Mutating a minibinder against a Planctomycetales anti-sigma factor antagonist

The target is an anti-sigma factor antagonist from Planctomycetales, or possibly one domain of it.

Target sequence: MFQKTCQGTVHIISGSDAITSKSADELNAFLDECLSKGQPRIVLNLEQIPLLDSAGLTLLLDTSDRCAQRGGLLQLASPNSLCSDILRATGVGDSFEVFDNVTDAVRSFAR

Starting binder sequence: MNAEEAKRVFSDIMKIIAELKDSGKISKEEAEDLVAHGIELFSDVMEALKTGVDLEKQARKLRVQLLYVQFLAN

Here is the predicted structure of the unmutated complex.
Amino acid sequence: MFQKTCQGTVHIISGSDAITSKSADELNAFLDECLSKGQPRIVLNLEQIPLLDSAGLTLLLDTSDRCAQRGGLLQLASPNSLCSDILRATGVGDSFEVFDNVTDAVRSFAR
Amino acid sequence: MNAEEAKRVFSDIMKIIAELKDSGKISKEEAEDLVAHGIELFSDVMEALKTGVDLEKQARKLRVQLLYVQFLAN
């Protein structure tokens, strides 16, 4: 279960489902929408996301590449301790600026 | 990454998934999902080796799966 809001030109995607192969299609639909609108400015709010598995990590890397190709950026906010540990252990976190909260991630686009 | 290295990484992934399933750390369904994803990633690396396109990006994804299953095993 995912949903999207906007703060100015920044798209904020949130949800409560683990990011896995089973949820990837729904999440990709929101991401694709953001990517169709010029330079994508996306914050993925991980606050209620319980888990990232290998397929979820692949999706994050693919989306980051797609954003960068269009001059935009995907940022991560508020991962729980498990997701933080997974991002660190796999090295995937090195590809992102990871923020403690959504507000800071949104503000980073103004800098 | 060359074909020999890709095969070695893929083999390591499959061994760890089997160990996780046998020890009860993951369910049968979780093991099946990890195997299916691993096959897809391995196939993508082998295609990239054949075409010479996006090899480093595909190799990274395969290595990320290895690191993920290693994390689960700890």

All structures and binding outcomes here come from computer prediction, and none has been measured.

1. Q: What does E29L, in the binder's second helix, do to the starting design? A: Predicted binding is about the same, so the starting design remains the parent, the design against which the next candidate is compared. E29 forms a salt bridge with the target's K22, whereas the uncharged leucine makes no lasting contact with the target. Losing the bridge at so little cost suggests that it contributes only modestly, as is common for charge pairs exposed to water.

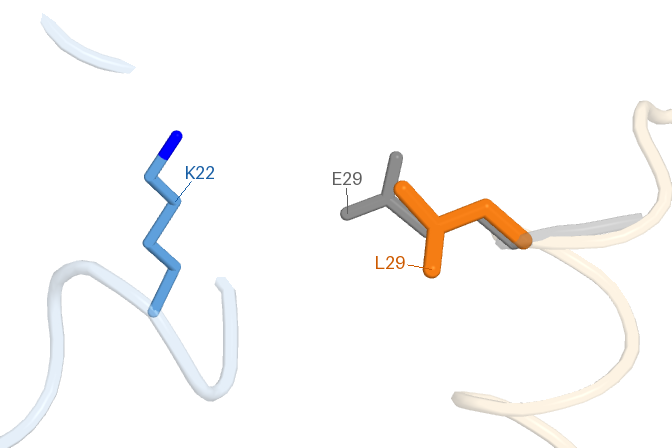
E29L near the target's K22, with the old side chain in gray, the new one in orange and the target in blue. The close-ups each come from a single predicted structure, whose polar contacts are dashed; a bond that most other predictions lack is treated as absent in the text.

2. Q: How does A36S, further along the same helix, compare? A: This candidate is predicted to bind far better and becomes the parent. Neither alanine nor serine at this position has a steady contact with the target. Elsewhere, the binder's K57 gains a salt bridge with the target's D65, and the binder's H37 loses a hydrogen bond to the target's T58. The added hydroxyl may subtly shift how the binder sits, but the contacts do not establish why the gain is so large.

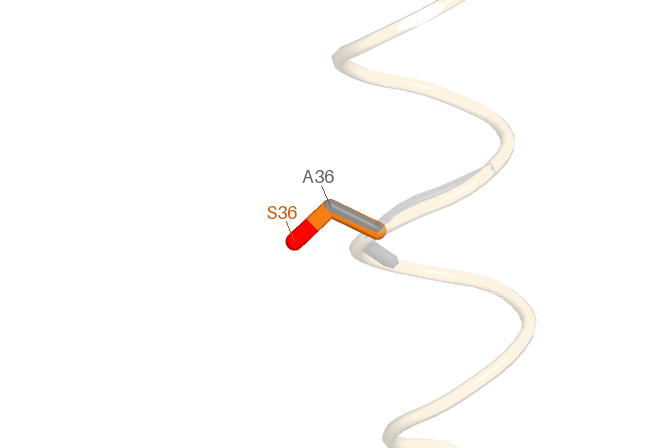
A36S, with no target residue close enough to be drawn.

3. Q: What follows from I13T/D54G, which alters the binder's first helix and a loop? A: The pair is computed to be favorable, and both mutations are carried forward. Neither position engages the target before or after, so the contacts offer no explanation. Threonine is smaller and more polar than isoleucine, and glycine gives a loop more backbone freedom, so an effect on the binder's own fold is possible. Because the mutations arrive together, neither can be credited alone.

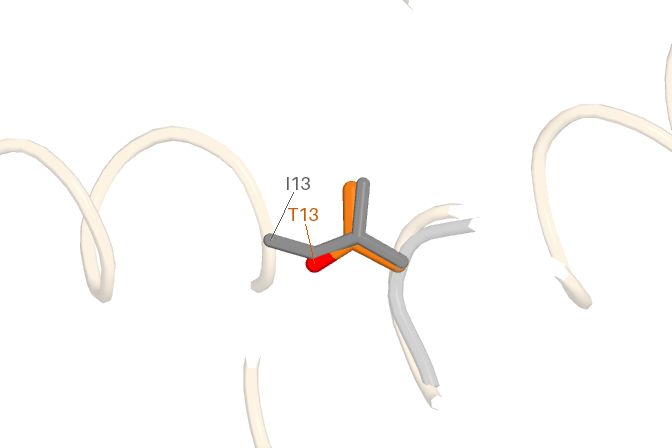
I13T, with no target residue near enough to show.

4. Q: What happens with K61E, in the binder's third helix? A: The candidate is predicted to bind far worse, and the parent is kept. K61 lies against the target's T58 and forms a salt bridge with the target's D62. With glutamate there, the prediction finds no reliable placement for the binder, so no new contacts can be described. A likely reason is that the mutation both removes an attraction and brings a negative charge toward D62.

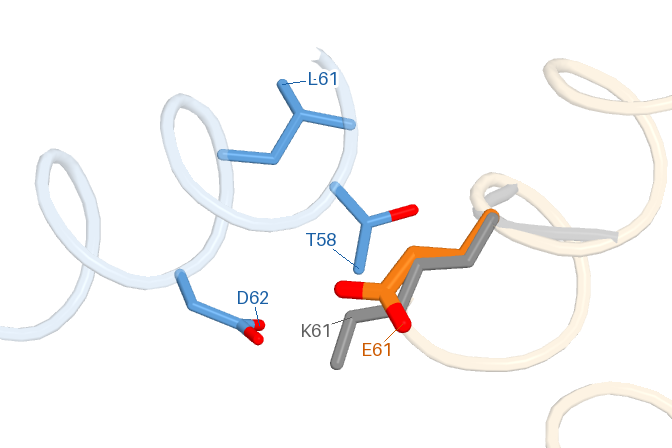
K61E, overlaid on the parent's pose, with the target's T58, L61 and D62.

5. Q: And E40K, a charge reversal in the second helix? A: It is computed to be favorable, giving a new parent. Neither the glutamate nor the lysine makes a persistent contact with the target, which leaves the gain unexplained at the interface. A more positive binder might suit nearby acidic target residues, or the lysine might improve the balance of charges within the binder, but both ideas are conjecture.

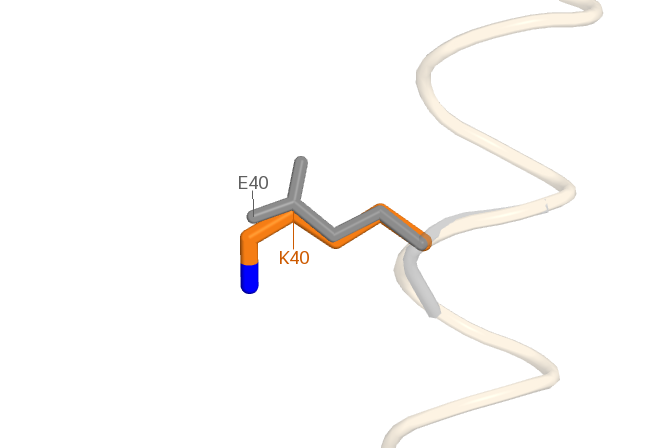
E40K, with no target residue within drawing range.

6. Q: What is the effect of H37Q, also in the second helix? A: Predicted binding hardly moves, and the parent stays. H37 hydrogen-bonds to the target's S54 and rests against both S54 and A55. Glutamine keeps the bond to S54 and the contact with A55, and adds a hydrogen bond to the A55 backbone. Meanwhile the binder's D33 gains a hydrogen bond to the target's S21 but also comes close to the target's like-charged D53. Glutamine has a reach and polarity similar to histidine's, which probably lets it do much the same job.

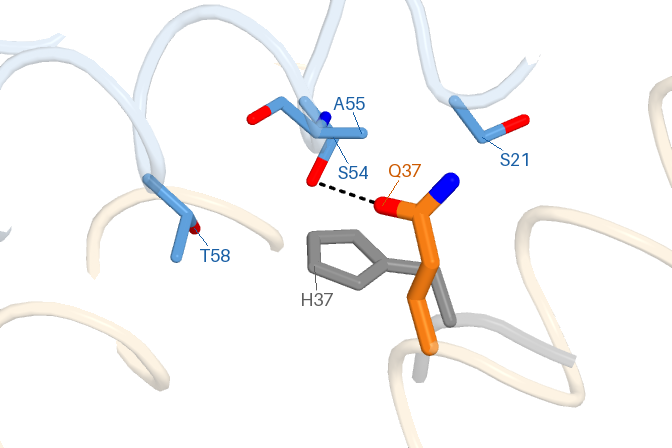
H37Q among the target's S21, S54, A55 and T58.

7. Q: How does the binder fare with E29T/H37S? A: It is predicted to bind far worse, and neither mutation is kept. T29 gives up the glutamate's salt bridge and side-chain contact with the target's K22, while S37 no longer holds on to the target's S54 or A55. The binder's Y68 also loses touch with the target's L57. Serine can form hydrogen bonds but is probably too short to make them from here. The neutral result for E29L points suspicion at H37S, although that was a different substitution in an earlier parent and does not separate these two.

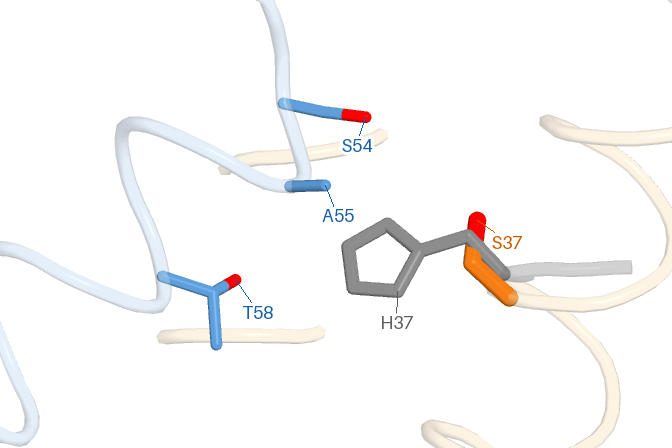
H37S beside the target's S54, A55 and T58.

8. Q: What comes of V64A/Y68H, both in the third helix? A: The combination is computed to be strongly unfavorable and is dropped. In the parent, V64 sits against the target's L57 and V92, and Y68 spans the target's D53, S54, L57 and I86. The candidate has no dependable bound arrangement. Alanine offers less hydrocarbon than valine, and histidine is smaller and more polar than tyrosine, so together they plausibly leave a largely hydrophobic patch poorly covered. Their separate shares are unknown.

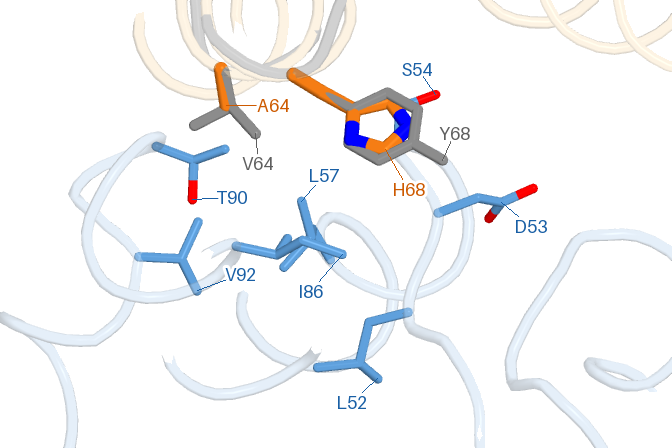
V64A/Y68H, superimposed on the parent's pose, with target residues including L57, I86, T90 and V92.

9. Q: What does D33F do in the second helix? A: This candidate is predicted to bind worse, so the aspartate stays. In the parent, D33 forms a salt bridge with the target's K22. Phenylalanine still lies against that lysine but cannot pair with its charge. The nonpolar contact appears to be a poor trade for the charge pair, and it may leave much of the ring exposed to water.

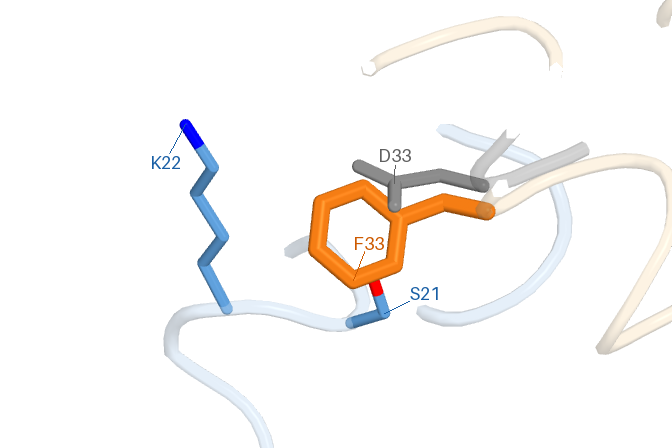
D33F next to the target's S21 and K22.

10. Q: How does Q65F/Y68I, in the third helix, turn out? A: The pair is predicted to bind far worse, and the parent is retained. Q65 normally touches the target's S54, next to where Y68 meets the target's D53, S54, L57 and I86. After the mutations, the binder cannot be placed on the target with any certainty. A bulky phenylalanine may crowd S54, and a branched isoleucine may fail to cover the surface that a flat ring does. Either or both could be responsible.

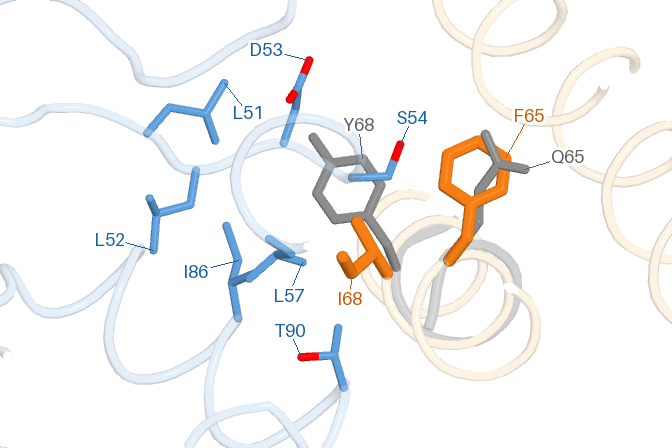
Q65F/Y68I, laid over the parent's pose, with target residues including D53, S54, L57 and I86.

11. Q: What about Y68F on its own? A: It is computed to be roughly neutral, and the parent keeps its tyrosine. Phenylalanine meets the same target residues, D53, S54, L57 and I86, and the binder's H37 regains a hydrogen bond to the target's T58. The tyrosine hydroxyl therefore seems dispensable. The six-membered aromatic ring may be what matters, which would fit the histidine and isoleucine results, though each of those came with another mutation.

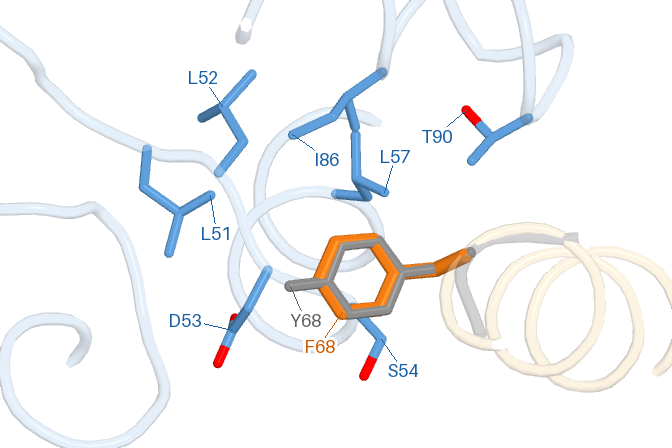
Y68F with the target's L51, L52, D53, S54, L57, I86 and T90.

12. Q: Where does H37F leave the design? A: The mutation is computed to be unfavorable and is not adopted. Phenylalanine rests against the target's S54, A55 and T58, but it cannot make histidine's hydrogen bond to S54. The binder's Y68 also loses contact with the target's L57. Set beside the glutamine result, this suggests that filling the space is not enough, and that position 37 benefits from a polar group able to reach S54.

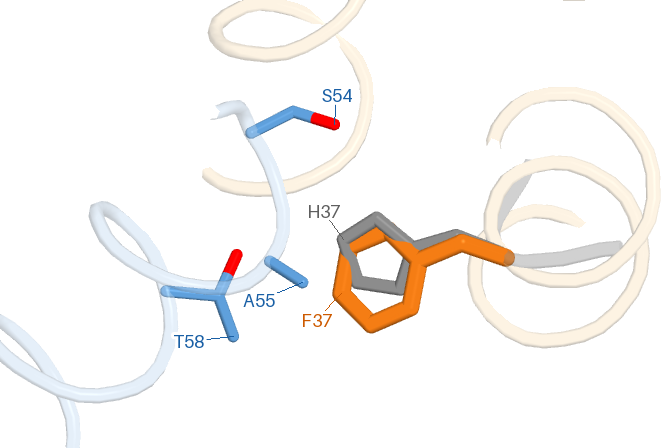
H37F against the target's S54, A55 and T58.

13. Q: What results from H37V/K57T, which spans the second and third helices? A: The candidate is predicted to bind worse, leaving the parent in place. V37 only grazes the target's S21, S54 and A55, with no hydrogen bond to S54. T57 just brushes the target's D65, where the lysine had both close contact and a salt bridge. As with H37Q, the binder's D33 gains a hydrogen bond to S21 while approaching the target's negative D53. Both new side chains are shorter and give up a polar interaction, so either could account for the decline.

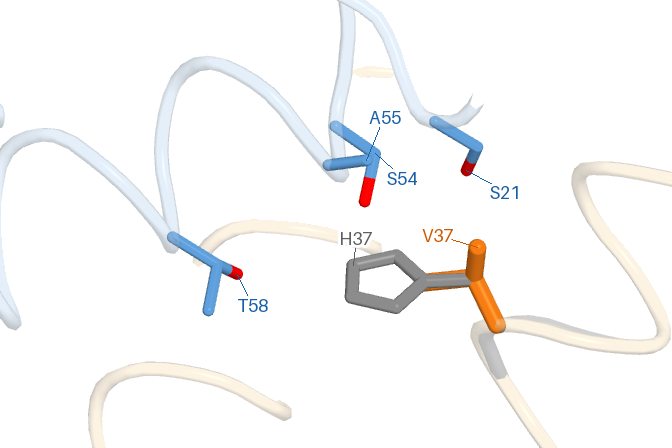
H37V near the target's S21, S54, A55 and T58.

14. Q: How do the neighboring mutations V64L/Q65E play out? A: Together they are computed to be highly unfavorable, and both are discarded. L64 keeps valine's contacts with the target's L57 and V92 and also reaches S54, while E65 touches S54 as the glutamine did. The losses lie elsewhere: the binder's H37 no longer hydrogen-bonds to S54, its K57 loses close contact with the target's D65, and its Y68 parts from L57. The larger leucine may nudge the binder out of position, or the glutamate may be ill suited to a spot near the target's D53. This candidate cannot distinguish the two.

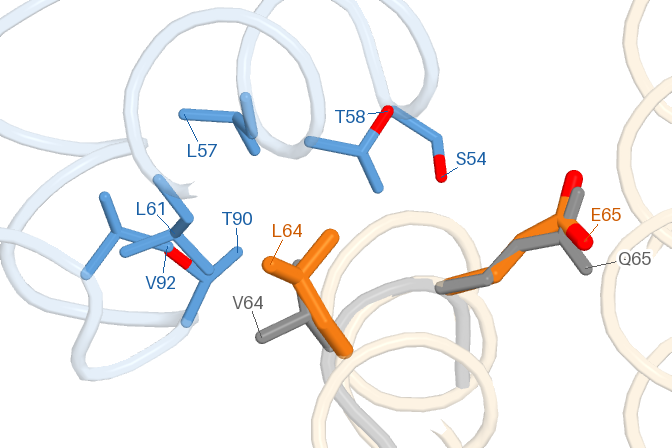
V64L/Q65E with the target's S54, L57, T58, L61, T90 and V92.

15. Q: What does L41Q bring to the second helix? A: The binder is predicted to bind worse with it, so the leucine remains. L41 only skims the target's T58, whereas glutamine forms a hydrogen bond with it. The binder's H37 also bonds to T58 and gives up its bond to the target's S54. That exchange may be a poor one, and replacing a hydrophobic leucine could also loosen the binder's own packing. A new hydrogen bond does not guarantee a better prediction.

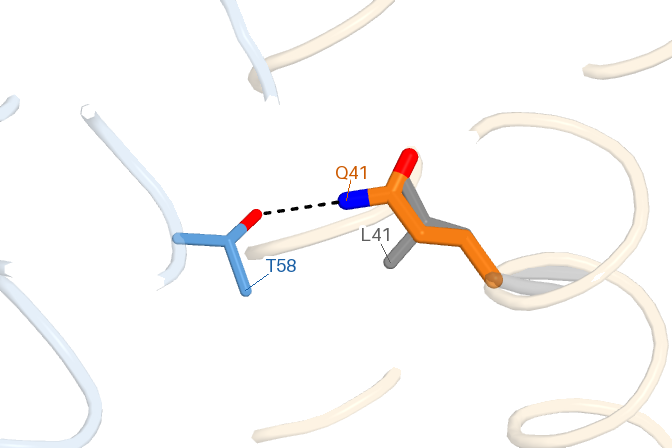
L41Q beside the target's T58.

16. Q: What is the outcome of R60L/L67S, in the third helix? A: The pair is computed to be unfavorable, and the parent is unchanged. R60 lies along the target's L61 and hydrogen-bonds to the target's S95 and the backbone of G91. Leucine preserves the contact with L61 but cannot make those bonds. S67 still touches the target's T90, though with less nonpolar surface than leucine offers. Both changes could plausibly contribute, and neither is tested alone.

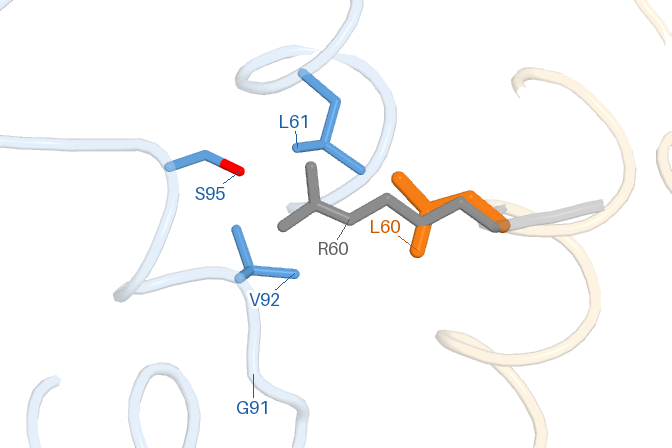
R60L with the target's L61, G91, V92 and S95.

The best design overall is candidate 5, which carries I13T/A36S/E40K/D54G. It is predicted to bind far better than the starting design, and its interface is modelled with confidence.

Final binder sequence: MNAEEAKRVFSDTMKIIAELKDSGKISKEEAEDLVSHGIKLFSDVMEALKTGVGLEKQARKLRVQLLYVQFLAN

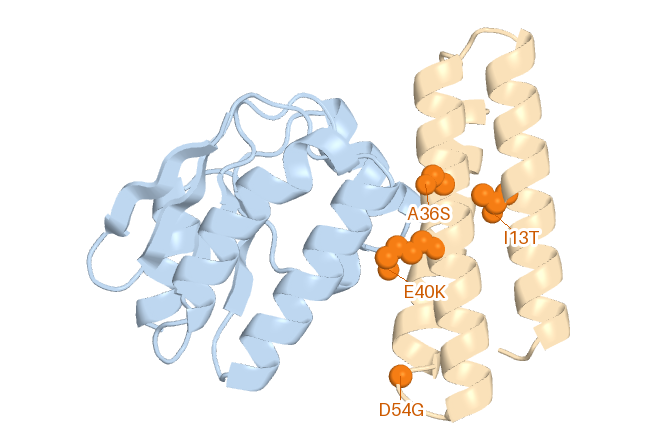
The final complex, with the target in pale blue, the binder in pale orange and the side chains that differ from the start as orange spheres.

What the predictions favor against this target is a hydrophobic center bordered by well-matched polar groups. The binder's third helix supplies the center: V64 against the target's L57 and V92, L67 against T90, Y68 across D53, S54, L57 and I86, and F71 against L82, D85, I86 and A89. Tyrosine and phenylalanine serve about equally at 68. Valine at 64, glutamine at 65 and leucine at 67 are the safer choices, though they are changed only in paired mutations, and F71 is never varied.

Around that center, the predictions favor a positive side chain at binder position 61 for the target's D62, and histidine or glutamine at 37 to hydrogen-bond with the target's S54. An acidic residue at 33 suits the target's K22, while the bridge from binder E29 looks less important. Paired mutations give weaker support for keeping K57 opposite the target's D65, and R60 for the target's G91 and S95.

The changes to avoid are a negative charge at binder position 61, short or nonpolar side chains at 37, phenylalanine at 33, glutamine at 41, and paired changes that shrink or crowd the center. All the retained mutations lie at positions with no steady target contact, so the predictions favor preserving the contacting side chains and exploring the rest of the binder.